# Reshaping a minibinder against a fungal short-chain dehydrogenase

The target, a short-chain dehydrogenase from leotiomyceta or one domain of it: MSVPERTLTEDGIEMHLATNHIGHFLLTNLVMPKLIAAAQRGPRGATRVINVSSLSPTFATMRWSDVNFDKINRELPESEQPNYDVHRRWGTVEPENKAYIPLEGYNQSKVANILFGIAANKRLYEKHGILSVGLHPGIMQTELGRTTSQEAVDAVGAMFASGAFAFRSLGAGGATSLVAALDPKLKPGEIKDGKENYGSYLVDCQISDKAQPLAVSSSEAEKLWELSEELVHEKFAW

The starting binder, 72 residues long: GDSPERAVLILDSFFDESSGSFSMEVQLVDYDDDDDSFRVFYVSVDFGNSTVDFTTFGDDDILEEFKRRFFR

Modelled complex:
């Protein structure tokens, strides 16, 4: 799950952020012409980018002032500090006094997976009909049921019968990934009960409202897109 | 074809502690009525070597550009 020792890429980017987010960001944008072409021929929201995340968005946020884990955690702005109770529960001694906690490197990258989808929706949904959502795959592979539209269930069956969709790549949370890929009721996130971007994060085949506010913030998503462009040395306008 | 189309890109990555490598598993389902096309590829990141492995992909230009940009 997480890298035991703080590791930077050749470009000086912490390994979880570089691979789980920057790699996804770059590949998605390089594939984007294919996505746009398909979206022109299908219904709005049928062409999608699915970002496999975790439960990390429910207890973590971005470490903006220290994305590479150079600073002691208690020295960060409060909104950027790790959830110390979570880290103590998972066995980290004195998490306030550490700079790098492997799980927190993982957590940042998984929050980035959600924020990327939010920034993608702002750029792609109205203009191109492309929907992006993030998810926690969960442990329940048999949750495809009443919360999933019959249209999505039928599309899944057709894709499996044709060989167009491989269950293996969805991991243990296959049902949630299928909902994210196929449920026609999904849309870009909206404000619900004062929370931003409700609809952008799925858990157990359902839209979740349990993400930290900053993990689904539109302003955080914009900041992430701009940082990502800087790190790959290219602006992507679609 | 003019039938309803969709392309679905699914991205997941994981760290394998035994090999010390990150792997990115990417599935692209790109519907084309003529051949019902389907693409899945696997990207592996090795901390000591910059390697990219493929199982299937119909557009080598995208994967070579990704490799050039990501591992430069």
């Amino acid at each position: 799950m997480s890298v035991p020792e703080r590791t930077l890429t050749e470009d000086g980017i912490e390994m979880h952020l570089a691979t789980n987010h920057i790699g996804h960001f770059l590949l998605t944008n390089l594939v984007m012409p294919k996505l746009i072409a398909a979206a022109q021929r299908g219904p709005r929201g049928a062409t999608r980018v699915i970002n496999v995340s975790s439960l990390s968005p429910t207890f973590a946020t971005m470490r903006w002032s220290d994305v590479n884990f150079d600073k002691i955690n208690r020295e960060l702005p409060e909104s950027e500090q790790p959830n110390y109770d979570v880290h103590r529960r998972w066995g980290t001694v004195e998490p306030e006094n550490k700079a790098y906690i492997p799980l927190e490197g993982y957590n940042q990258s998984k929050v980035a997976n959600i924020l990327f989808g939010i920034a993608a929706n702002k750029r792609l949904y109205e203009k191109h009909g492309i929907l992006s959502v993030g998810l926690h795959p969960g442990i329940m592979q048999t949750e495809l049921g009443r919360t999933t539209s019959q249209e999505a269930v039928d599309a899944v069956g057709a894709m499996f019968a044709s060989g167009a969709f491989a269950f293996r790549s969805l991991g243990a949370g296959g049902a949630t990934s299928l909902v994210a890929a196929l449920d026609p009721k999904l849309k870009p996130g909206e404000i619900k009960d004062g929370k931003e971007n409700y609809g952008s994060y799925l858990v157990d085949c359902q839209i979740s409202d349990k993400a930290q506010p900053l993990a689904v913030s539109s302003s955080e998503a914009e900041k992430l897109w701009e940082l990502s462009e800087e790190l790959v040395h290219e602006k992507f306008a679609w | 074809g003019d039938s309803p189309e969709r392309a679905v890109l699914i991205l997941d990555s994981f760290f394998d502690e035994s090999s010390g490598s990150f792997s990115m598993e990417v599935q692209l389902v790109d519907y084309d009525d003529d051949d019902d096309s389907f693409r899945v590829f696997y990207v592996s990141v090795d901390f000591g070597n910059s390697t990219v492995d493929f199982t299937t992909f119909g557009d080598d230009d995208i994967l070579e550009e990704f490799k050039r940009r990501f591992f430069r």

The binder's first strand paired with the target's strand at R48 to V52, while its helix lay against the target helix carrying G23, L26, L27 and L30. All structures and outcomes here were computed, and none was tested in the laboratory. Each step edited the incumbent, the leading design at that point, and was compared with it.

## Step 1: L9Y, L11Y, D36N

This set was predicted to bind more weakly and was dropped. Both first-strand tyrosines kept their backbone pairing and added hydrogen bonds, Y9 to target T28 and Y11 to the backbone of target T19. However, binder S13 lost its bond to target H24, so the rings may have crowded the site. Position 36 stayed off the interface.

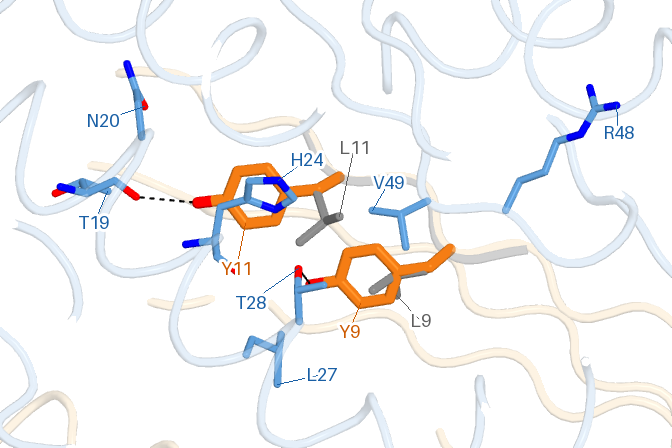
L9Y and L11Y near target T19, H24 and T28, with old side chains gray, new ones orange and target residues blue. The close-ups each come from a single predicted structure, whose polar contacts are dashed; the text counts only contacts that most of the models share.

## Step 2: R6F, E25D, Y31E

Predicted binding was about the same, and the incumbent stayed. On the first strand, F6 still touched target A46 but lost arginine's contacts with target A181 and L182. On the second, the shorter D25 gave up a salt bridge to target R168, and position 31 made no lasting contact. The lost interactions seemed dispensable.

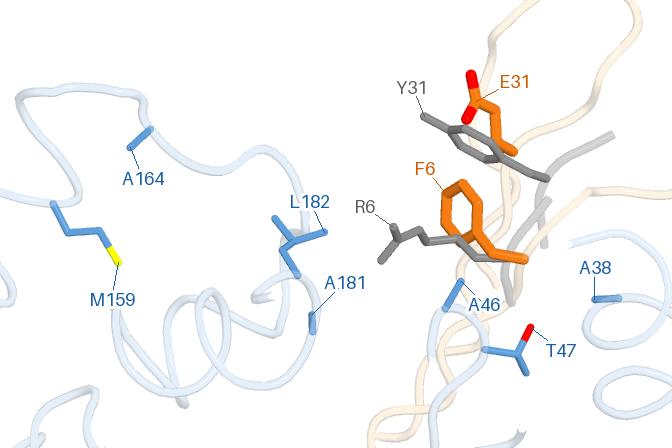
R6F and Y31E, with target A46, M159, A181 and L182.

## Step 3: A7P, F22A, V29F

The result was a far poorer predicted binder and was discarded. Proline lacks a backbone NH, and P7 lost the first strand's hydrogen bond to target T47. On the second strand, A22 retained target T19 but left V3, M15 and H16. Either loss could have outweighed F29 reaching target M159.

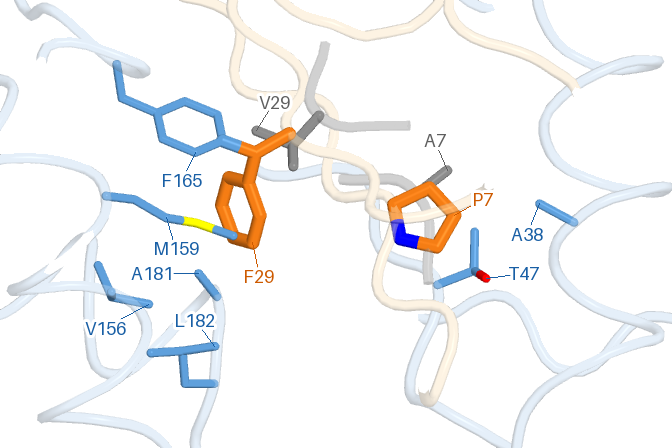
A7P and V29F, with target A38, T47, M159 and F165.

## Step 4: V29Y, Y31A, R72Y

These edits left predicted binding roughly level and were not kept. Second-strand Y29 lost valine's contact with target F165, position 31 remained uninvolved, and terminal Y72 only grazed target H233, where arginine had rested. These contacts appeared peripheral.

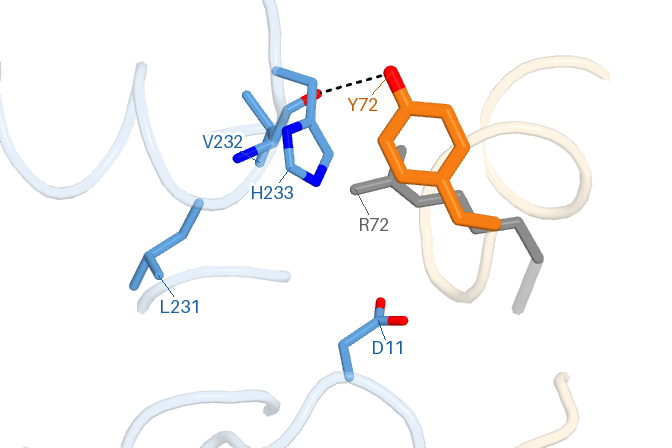
R72Y near target D11 and H233.

## Step 5: S3K, I10M, F70M

This combination was predicted to bind more tightly and became the incumbent. In the opening loop, K3 settled against target R41. First-strand M10 kept target I50 and exchanged L170 for V52 and S177, while helical M70 kept target G23 and exchanged A18 for L26. Flexible methionines may have fitted these surfaces better, though no edit was isolated.

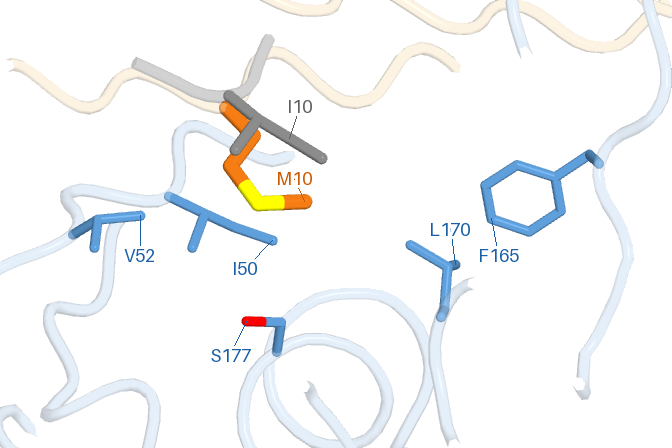
I10M among target I50, V52, L170 and S177.

## Step 6: F15I, E25F, R72K

The changes were predicted to impair binding greatly and were rejected. On the first strand, I15 left target S2 and P4 for M15 and H16, while binder F22 lost target V3 and H16. Removing the ring may have unsettled this hydrophobic cluster. Position 25 made no lasting contact, and 72 only brushed the target.

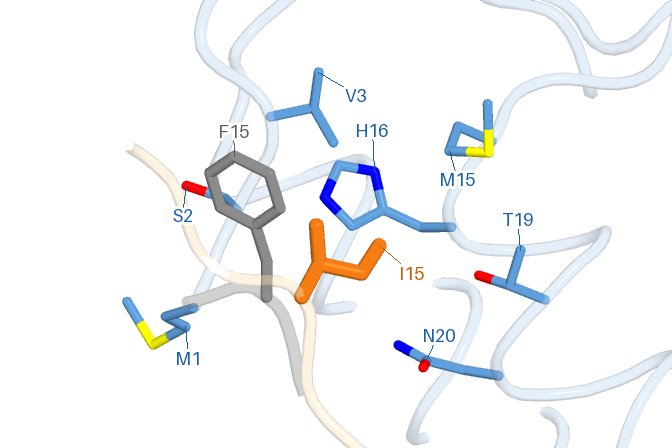
F15I near target S2, V3, M15 and H16.

## Step 7: F22L, M24I, D46I

This variant was expected to be a weaker binder, so the incumbent stood. Second-strand L22 kept the ring's partners, and third-strand position 46 had none. Nearby I24 traded target H24 for T19, while binder V26 and F66 lost target L27 and L30 respectively. Looser packing along that target helix was a possible cause.

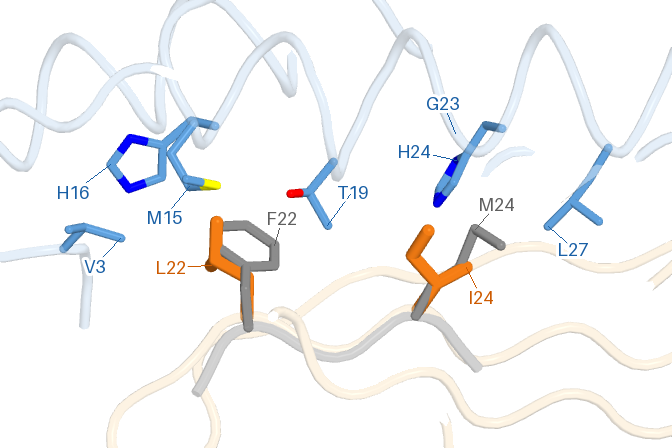
F22L and M24I, with target V3, M15, T19 and H24.

## Step 8: M10F, M24E, F66A

Much weaker binding was predicted, and the set was dropped. F10 reached target F165, F167 and A181, but E24 barely met target G23 and H24, against which methionine had lain. Helical A66 lost target G23, L26 and L30, keeping only L27. Adding a charge and removing a ring probably both suited this greasy face badly.

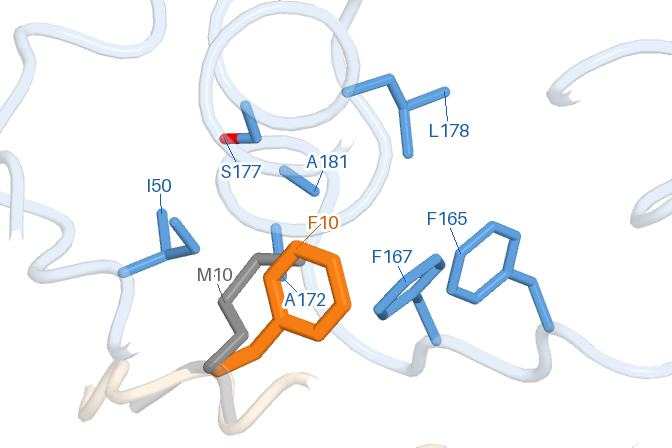
M10F among target I50, F165, F167 and A181.

## Step 9: A7D, V8T, L9I

These first-strand edits were expected to hurt greatly and were discarded. D7 lost the backbone bond to target T47. Polar T8 left target I50 and bonded to the R48 backbone, while I9 exchanged target T28 and L35 for V49. The main strand pairing survived, suggesting that it also needed well-fitted nonpolar side chains.

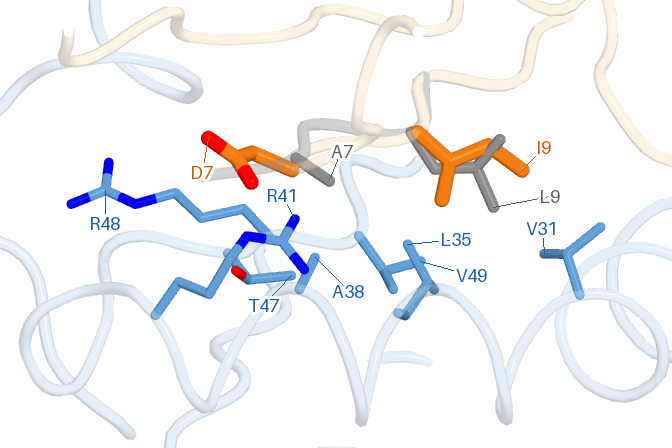
L9I and A7D, with target L35, T47, R48 and V49.

## Step 10: A7K, F66Y, R69V

This design was a much poorer predicted binder and was set aside. K7 kept its backbone bonds and reached target L35 and A38, but the binder's opening loop lost contacts with target A38 and R41. In the helix, Y66 added a bond to the target G23 backbone, while V69 forfeited arginine's salt bridge to target E234 and backbone bond to V232. Losses at either end could have been responsible.

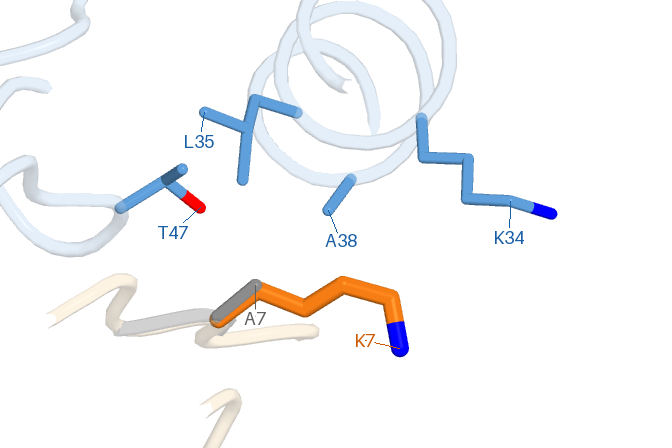
A7K beside target L35, A38 and T47.

## Step 11: V8I, F22L, D59Y

The trio was predicted to improve binding and was carried forward. First-strand I8 touched target A181 where valine had touched I50, and L22 kept target V3, M15 and H16 while losing T19. Loop residue Y59 lay against target K34, which aspartate had not held in the incumbent; a ring can cover lysine's hydrocarbon stem. Since F22L also appeared in step 7, its effect seemed small or dependent on its companions.

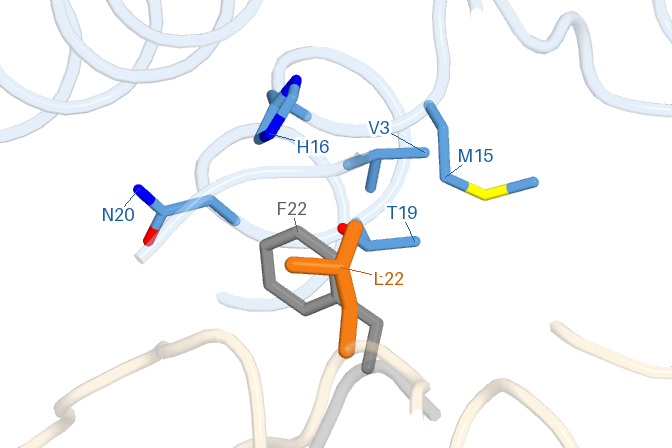
F22L near target V3, M15, H16 and T19.

## Step 12: M10R, L28I, Y42D

These edits were expected to help and gave a new incumbent. R10 kept target I50, V52 and S177, swapped F165 and F167 for L170, and hydrogen-bonded to S177. Arginine's long stem and polar tip plausibly matched this mixed surface. Second-strand I28 lost a faint contact with target L35, and third-strand D42 lost tyrosine's contact with target A166.

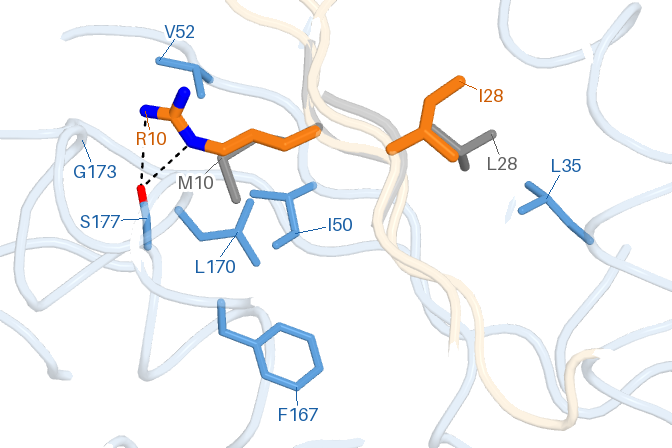
M10R and L28I, with target L35, I50, L170 and S177.

## Step 13: F14Y, M24I, D36K

Predicted binding hardly changed, and the edits were not adopted. First-strand position 14 only skimmed target N20 with either ring, and 36 remained clear of the target. This time I24 preserved methionine's contacts with target G23 and H24, suggesting that isoleucine could serve there.

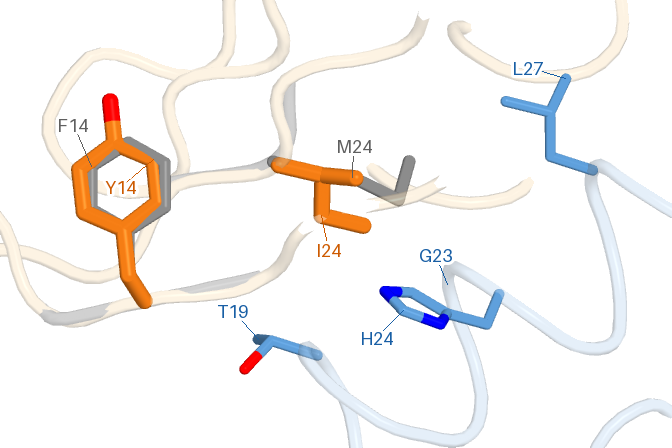
M24I and F14Y, with target T19, G23, H24 and L27.

## Step 14: R10M, F14Y, V43S

This version was predicted to bind more weakly and was dropped. Restoring M10 removed the hydrogen bond to target S177 and traded L170 for F167. Y14 lost its faint touch on target N20, and third-strand position 43 had no lasting partner. With F14Y tolerated in step 13, the result pointed toward arginine's value, although V43S could have affected the fold.

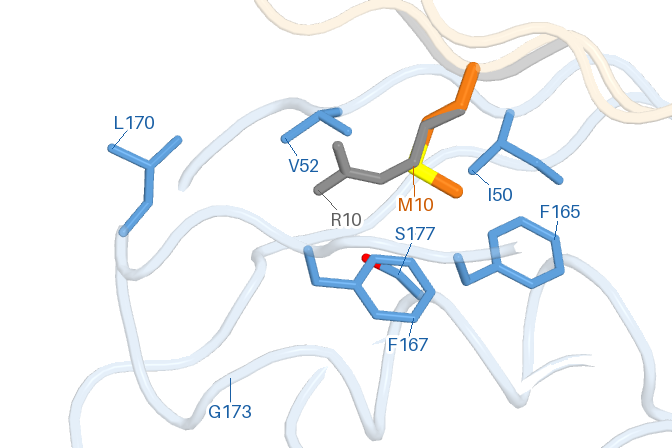
R10M among target I50, V52, F167 and S177.

## Step 15: I8L, E65D, F66M

A far weaker binder was expected, and the incumbent remained. L8 kept target R48 and gained A181, but lost I50, F167 and L170, which I8 had by then reached. In the helix, D65 scarcely touched glutamate's partner, target L30, and M66 lost target G23 and L30. Side-chain shape therefore seemed to matter beyond hydrophobicity.

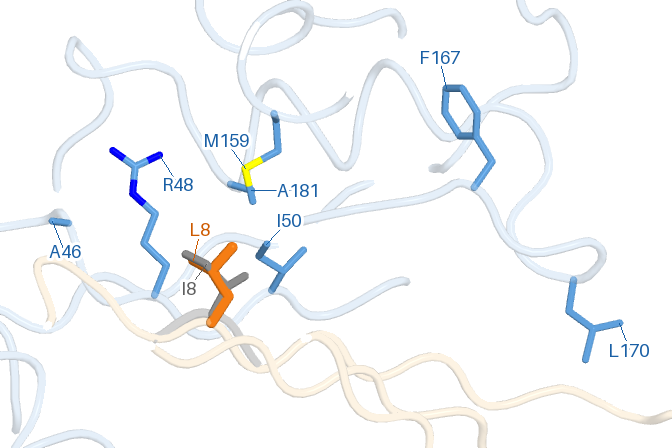
I8L among target R48, I50, F167 and L170.

## Step 16: E5K, F15D, Y59R

These edits were predicted to impair binding severely and were rejected. First-strand K5 still lay against target R41, now with a like charge. D15 replaced the ring's packing against target M1, S2 and V3 with hydrogen bonds to S2, and R59 lost tyrosine's contact with target K34. Charge repulsion and lost nonpolar contact were both plausible causes.

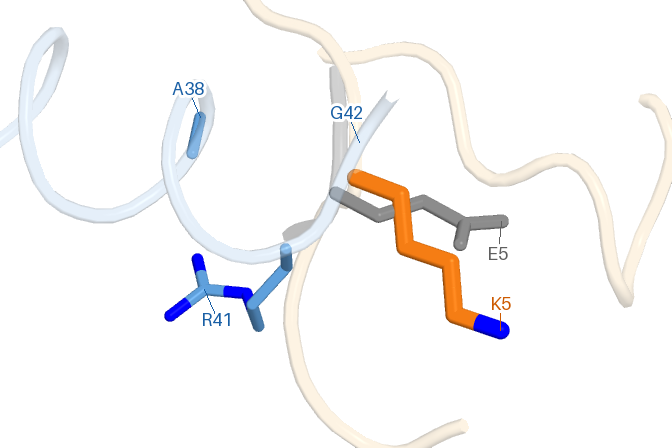
E5K near target A38, R41 and G42.

## The final design

The design from step 12 was the best overall, with a confidently modelled interface and far tighter predicted binding than the start. It carried S3K, V8I, I10R, F22L, L28I, Y42D, D59Y and F70M.

Its sequence: GDKPERAILRLDSFFDESSGSLSMEVQIVDYDDDDDSFRVFDVSVDFGNSTVDFTTFGYDDILEEFKRRMFR

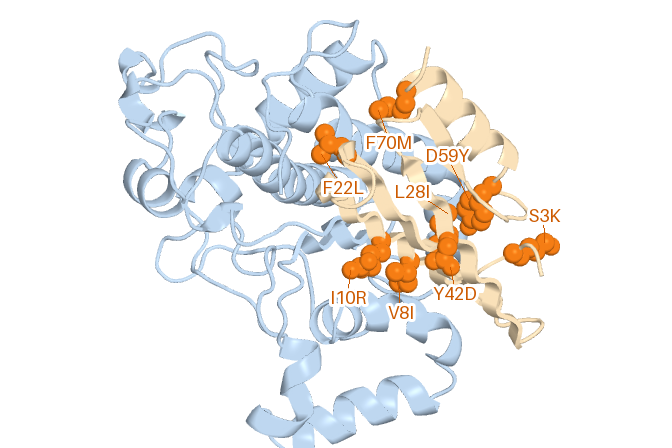
The final complex, with the target pale blue, the binder pale orange and side chains that differ from the start as orange spheres.

## What the predictions favored

Because edits came in groups, these preferences are inferences. The predictions favored a first strand paired with target R48, I50 and V52, with small A7, branched I8, and leucines at 9 and 11. At binder position 10, they favored arginine, lying along target I50 and V52 and bonding to S177.

Toward the target's N-terminus, they favored binder F15 and a sizeable nonpolar residue at 22. Along the target helix, they favored methionine or isoleucine at binder position 24 and phenylalanine at 66, with M70 nearby. At the edges, they favored binder Y59 against target K34 and binder R69 paired with target E234.

Every set that replaced binder A7, F15 or F66 was predicted to bind far more weakly. The predictions also argued against tyrosines at 9 and 11, acidic residues at 15 or 24, and trading close nonpolar packing for an extra hydrogen bond.